Mutations in a minibinder against Tetrahymena thermophila glutathione peroxidase

The site on this glutathione peroxidase from Tetrahymena thermophila posed the problem of gripping a surface built almost entirely of loops. Such a surface mixes exposed backbone and charged groups with nonpolar side chains, and a binder must cover the nonpolar parts without stranding polar groups away from water.

Target sequence: MINGSEQIQSNASSLYELSAIDINGQNVSLKSFNNKKAIIVVNVACKCGLTSDHYTQLVGLYKQYKSQGLEVLAFPCNQFGEQEPWAESEILSYTQKTFNVDFPLFSKIDVNGENTHPIYKYLRRNSELFQNNSATKIPWNFAKFLIDGKTGKVISYFSPKVNPNEMEQQIKQLLQ

Starting minibinder, 70 residues: QNEFDGLSPDELYDLFMKSAQEKNPAMAERVAERMLQTDVSDDRAFAAEQFLQQYYKNKRYRRIMERFSQ

All structures were computed, and every binding outcome was judged from those models rather than measured. Each trial mutated the best design so far, called the parent sequence, and was compared with it. Mutations always refer to the binder. The starting design could not be placed on the target with confidence.

In trial 1, D43P was a predicted setback for binding. Neither version had a reliable pose, so contacts could not explain the result. Position 43 lies in helix 3, where proline, lacking an amide hydrogen, may have disturbed the backbone.

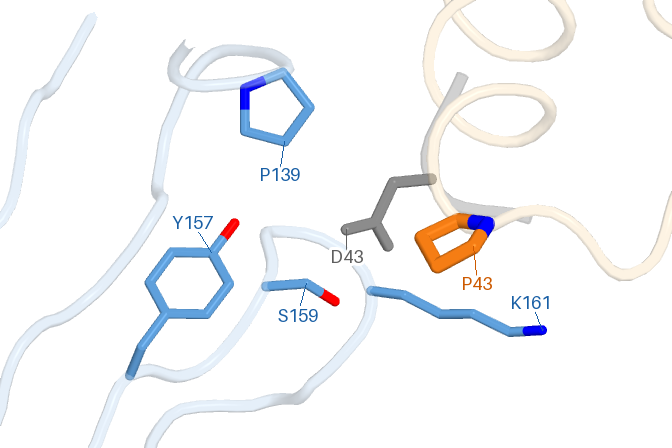
D43P near target P139, Y157, S159 and K161, with the old side chain gray, the new one orange and target residues blue. Throughout, dashed lines are the polar contacts of just the one model drawn; a bond that most other predictions lack is treated as absent in the text.

In trial 2, the binder bearing K23M was predicted to engage the target about as tightly as the parent sequence. The methionine, in a binder loop, lay against target E82, but this pairing of a nonpolar side chain with an acidic one brought no evident gain. It was not kept.

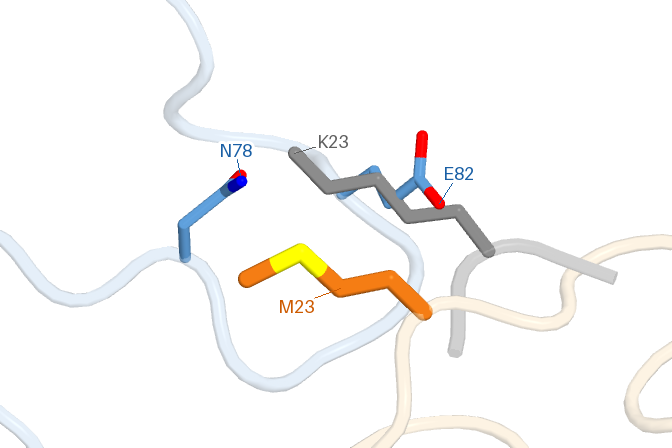
K23M near target N78 and E82, with the old binder superposed on the new pose.

In trial 3, Y13F rendered the binder more potent at binding in the predictions. The design now had a credible pose, with F13 of helix 1 packed against target W140. Removing the hydroxyl probably let the ring settle into nonpolar surroundings without burying a polar group. This variant became the parent sequence.

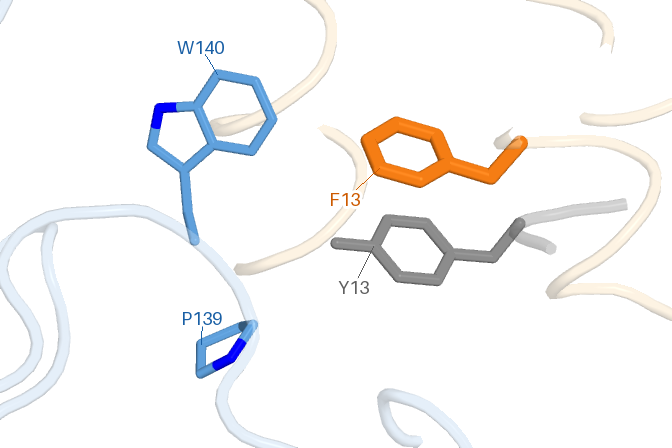
Y13F beside target P139 and W140.

Trial 4 combined F13L, M17R, Q21L and D42S, and predicted affinity fell sharply. Binder F13 and M17 had both rested on target W140, while Q21 had grazed target G81 and E82, and D42 had grazed target K161. The variant had no dependable pose. Altering two tryptophan contacts at once was a plausible cause, though no mutation was isolated.

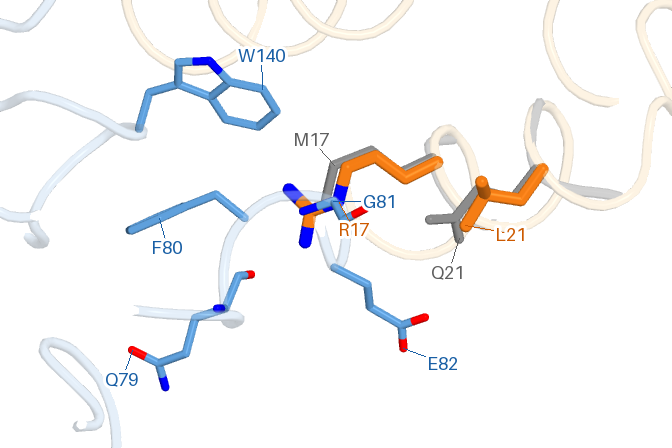
M17R and Q21L superposed on the parent pose, near target Q79, F80, G81, E82 and W140.

With M17N alone, in trial 5, modelled binding weakened. Methionine in helix 1 had packed on target W140, and the shorter, polar asparagine left the pose uncertain. This parent apparently relied on that nonpolar contact.

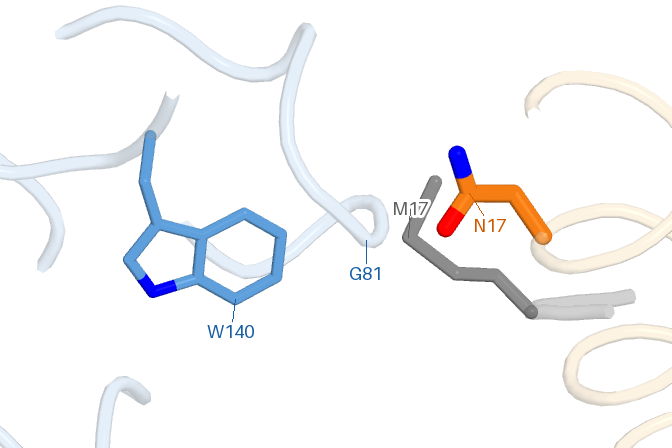
M17N superposed on the parent pose, near target G81 and W140.

Introduced together in trial 6, D39A, S41N, D42Y and A47K were a large predicted setback. Binder S41 had packed on target I2 and hydrogen-bonded to target N3, D39 and D42 had brushed target M1 and K161 respectively, and A47 had sat against target W140. No clear pose remained. Lysine may have crowded the tryptophan, but the other mutations could also have been responsible.

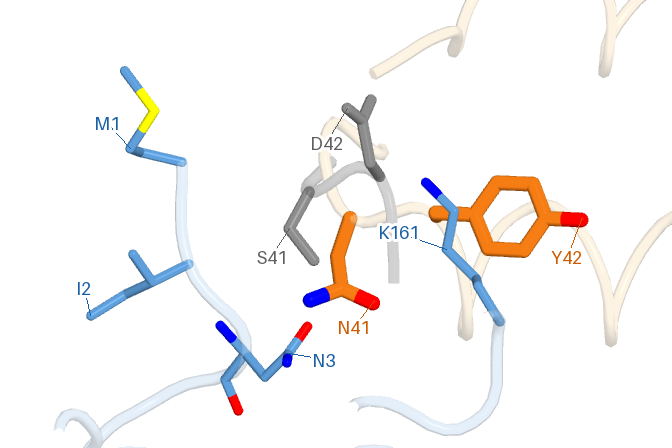
D42Y and S41N superposed on the parent pose, near target M1, I2, N3 and K161.

In trial 7, the binder bearing D43M was expected to bind about as tightly as its parent. Aspartate had packed on target P139, and methionine reached target P160 and K161 as well. The pose shifted, and binder D10 gained a hydrogen bond to the backbone of target G4. The added contacts brought no net benefit, and D43 was retained.

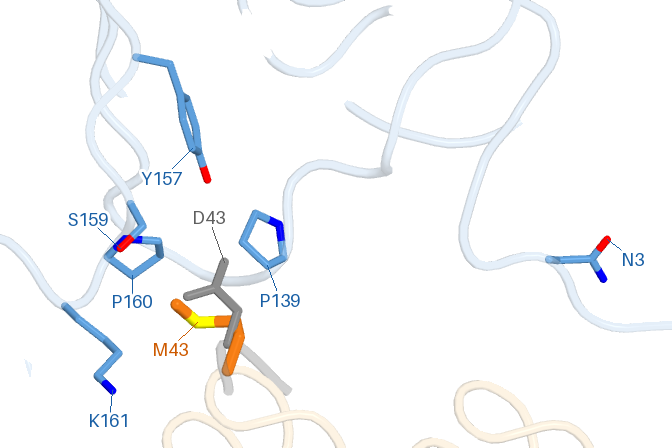
D43M near target N3, P139, Y157, S159, P160 and K161.

In trial 8, D10Y, M17G, S41Q and F51S rendered the binder far less potent in the models. Binder D10 had formed a salt bridge with target K137, S41 had contacted target I2 and N3, and M17 and F51 had packed on target W140. The variant could not be placed reliably. It had lost a charge pair and two large nonpolar side chains, whose separate costs were unknown.

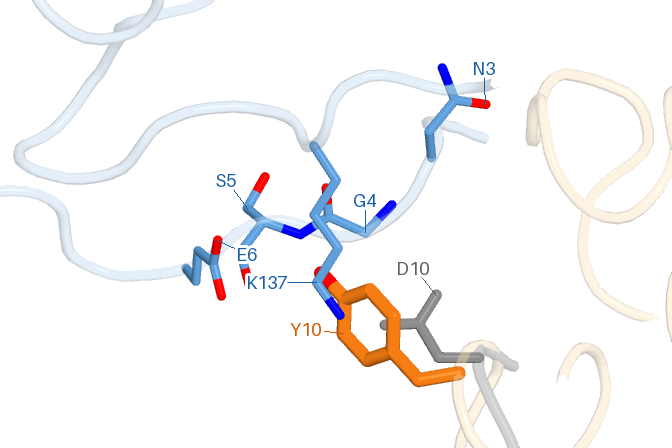
D10Y superposed on the parent pose, near target N3, G4, S5, E6 and K137.

Trial 9 tested S41P, and predicted affinity was diminished. The loop serine had packed on target I2 and hydrogen-bonded to target N3, whereas the proline variant lacked a trustworthy pose. Proline cannot donate a hydrogen bond and restricts the backbone, and either property might have unsettled this contact.

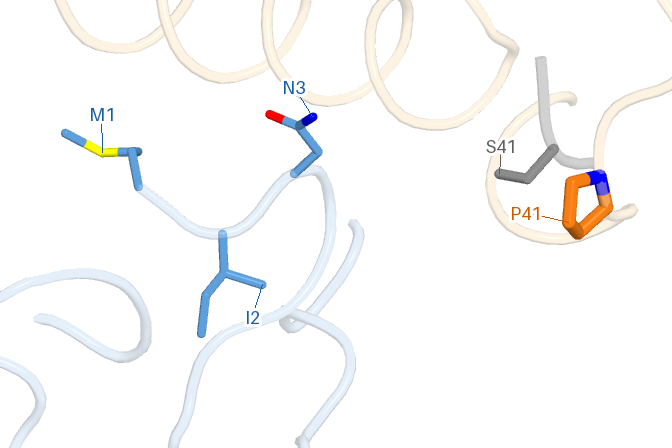
S41P near target M1, I2 and N3.

With F51V, in trial 10, computed binding weakened. The phenylalanine in helix 3 had packed on target W140, and with valine the pose became uncertain. A short, branched side chain probably could not supply the broad surface of an aromatic ring.

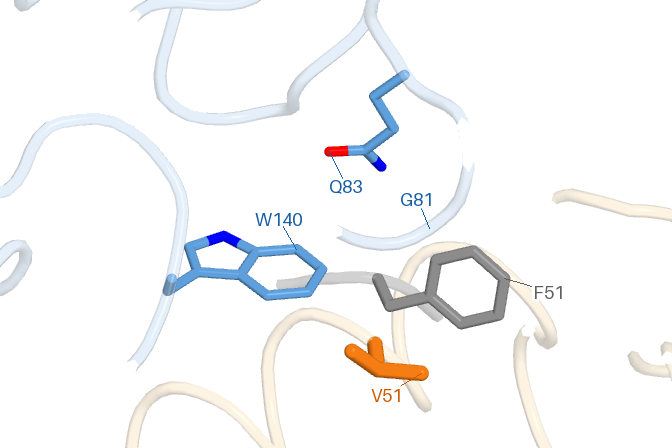
F51V near target G81, Q83 and W140.

Introduced in trial 11, D39M, D42M, D43N and Q50E were predicted to be a major setback. Binder D39 and D42 had made glancing contacts with target M1 and K161, D43 had packed on target P139, and Q50 on target L50. No convincing pose survived. Removing two acids near a lysine, or placing one beside a leucine, could each have contributed.

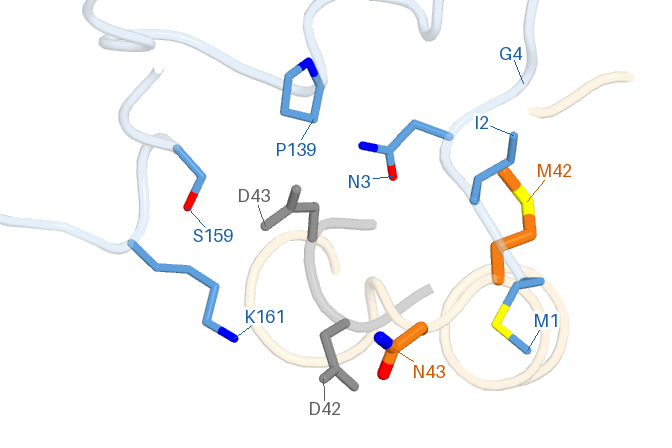
D43N and D42M superposed on the parent pose, near target M1, I2, N3, G4, P139, S159 and K161.

In trial 12, the binder bearing F16M, A26D, R34A and R44Q was predicted to engage the target far more tightly than the parent. In helix 1, M16 just reached target W140, where F16 had made no lasting contact. Positions 26 and 34 in helix 2 had no stable target contact before or after, and position 44 lost a backbone hydrogen bond to target N3. Binder Q50 gained packing on target W140. A closer fit around the tryptophan may have helped, but these modest changes did not fully explain the gain, and no single mutation could be credited. All four were carried forward.

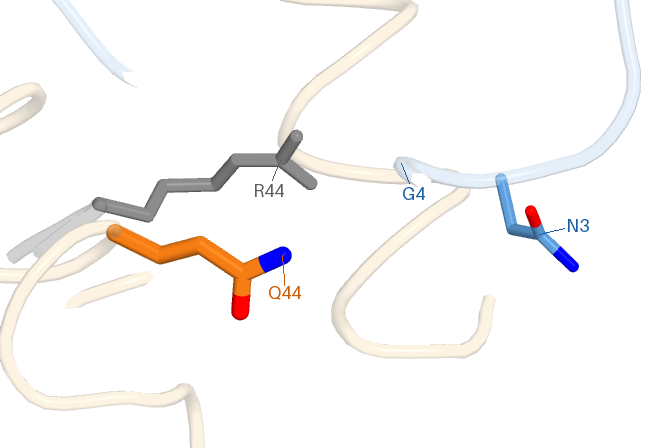
R44Q near target N3 and G4.

In trial 13, F51A rendered the binder much less potent by prediction. Phenylalanine had covered target G81 and W140, whereas alanine touched only W140. Binder F13 lost its packing on target P139, and M17 its packing on target F80. A new hydrogen bond from binder Y55 to the backbone of target G81 did not compensate. Together with F51V, this suggested that the large ring helped seat the wider interface.

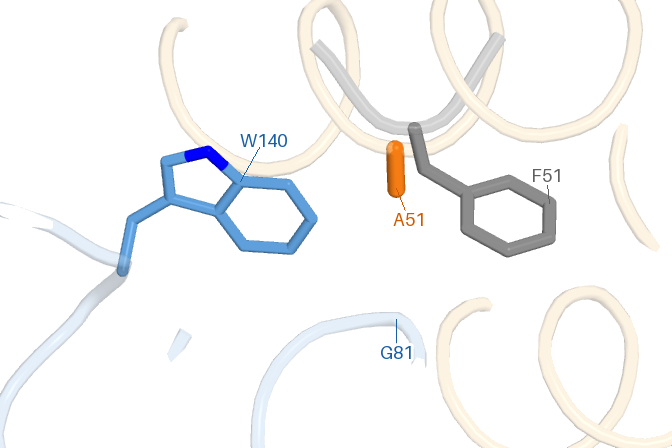
F51A beside target G81 and W140.

Trial 14 combined K23A, D42Y, F46I and A47G, and expected affinity dropped steeply. In this parent, binder K23 and D42 had formed salt bridges with target E82 and K161 respectively. Binder F46 had packed on target L50, P160 and K161, and A47 on target W140. The variant had no secure pose, plausibly because it gave up charge pairing and nonpolar surface together.

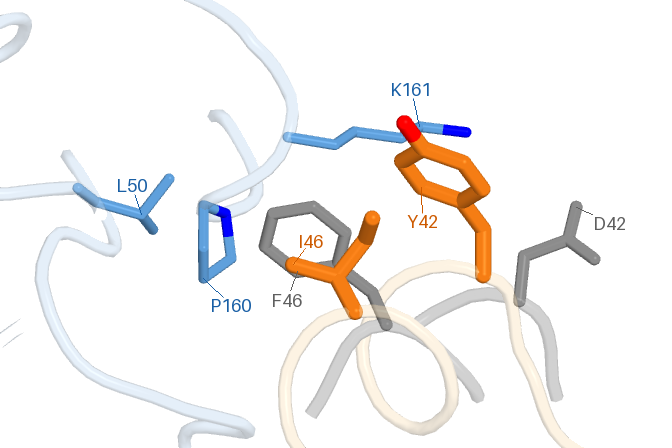
F46I and D42Y near target L50, P160 and K161.

With E49K, in trial 15, predicted binding held steady. Neither side chain at this helix 3 position made sustained contact with the target, which probably explained why reversing the charge mattered little. The parent was unchanged.

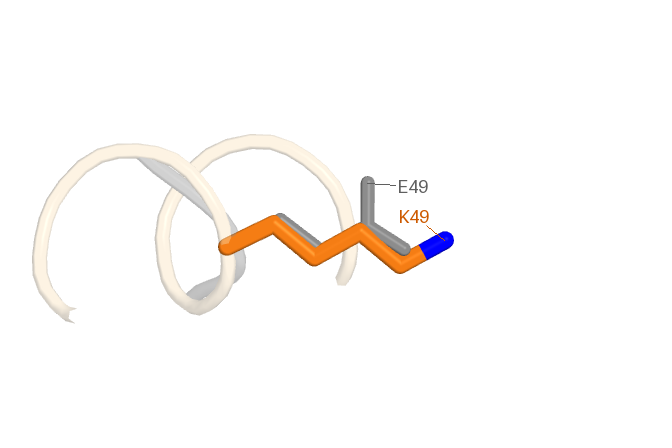
E49K, with no target residue close enough to be drawn.

Introduced into the current parent in trial 16, M17N was a predicted improvement. Methionine had packed on target F80 and W140. Asparagine packed on target Q79 and F80 and hydrogen-bonded to the backbone of target G81. Binder M16 now packed on target W140, F13 on target F80 and A20 on target G81, although D43 lost a hydrogen bond to target S159. The same mutation had been unfavorable in trial 5, so its effect depended on the four mutations from trial 12. One possibility was that M16 could now take over the tryptophan contact, freeing position 17 to pair with exposed backbone. M17N was carried forward.

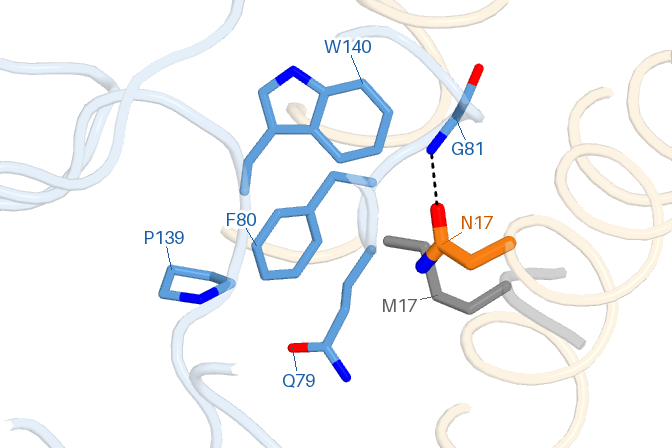
M17N near target Q79, F80, G81, P139 and W140.

In trial 17, the binder bearing I64L was modelled to bind about as tightly as the parent. This conservative exchange lay late in helix 3, where neither residue made a consistent target contact. It was not adopted.

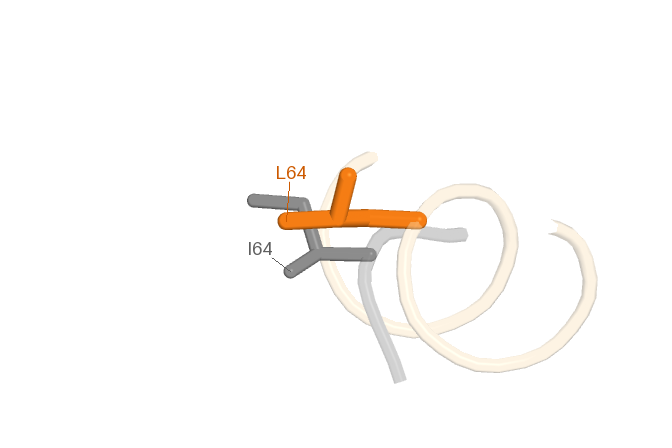
I64L, with no target residue near enough to be shown.

In trial 18, E11N, D42A, F46Y and A47M rendered the binder far less potent in the predictions. Binder E11 had packed on target I2 and N3, D42 had skimmed target K161, F46 had lain against target L50, P160 and K161, and A47 against target W140. The pose was no longer reliable. An added hydroxyl at 46 or added bulk at 47 may have disrupted close packing, though neither was tested alone.

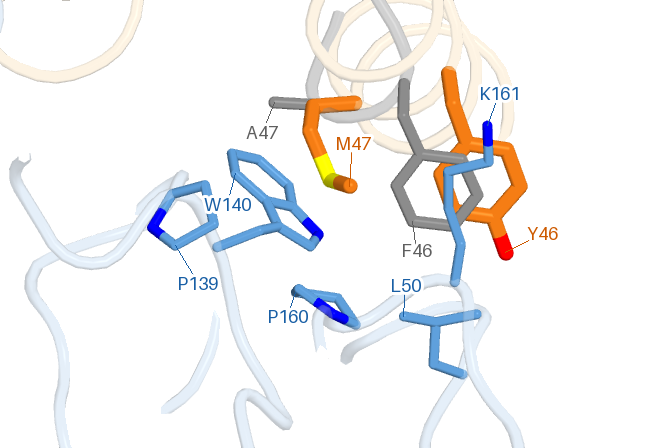
F46Y and A47M near target L50, P139, W140, P160 and K161.

The best design overall came from trial 16 and carried Y13F, F16M, M17N, A26D, R34A and R44Q. It was predicted to bind far better than the starting design, through a confidently modelled interface.

Final sequence: QNEFDGLSPDELFDLMNKSAQEKNPDMAERVAEAMLQTDVSDDQAFAAEQFLQQYYKNKRYRRIMERFSQ

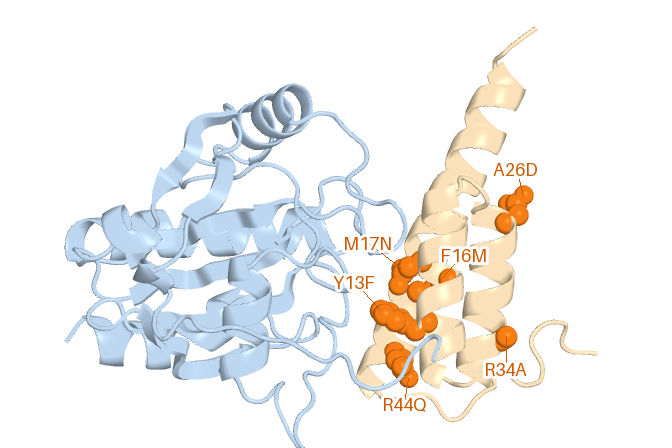
The final complex, with the target pale blue, the binder pale orange and side chains differing from the start as orange spheres.

Overall, the predictions favored a binder whose first and third helices surrounded target W140, using M16, A47, Q50 and F51. The clearest preferences were for a large ring at 51, where valine and alanine fell short, and for phenylalanine over tyrosine at 13, against target F80 and P139. Asparagine at 17 suited the backbone of target G81, but only in the background containing M16 and its three companion mutations. Binder F46 covered target L50, P160 and K161. Keeping that ring and the small A47 appeared prudent, although both were changed only in combination with other positions.

Polar contacts bordered this core. Binder D14, K23 and D43 formed salt bridges with target K137, E82 and K161 respectively, while Q21 and Q54 hydrogen-bonded to the backbone of target N78 and G49. The neutral results of K23M and D43M in earlier parents suggested some tolerance at this rim, and positions 49 and 64 accepted the changes tried. The predictions argued against proline at 41 or 43, against shrinking F51, and against replacing several interface residues at once.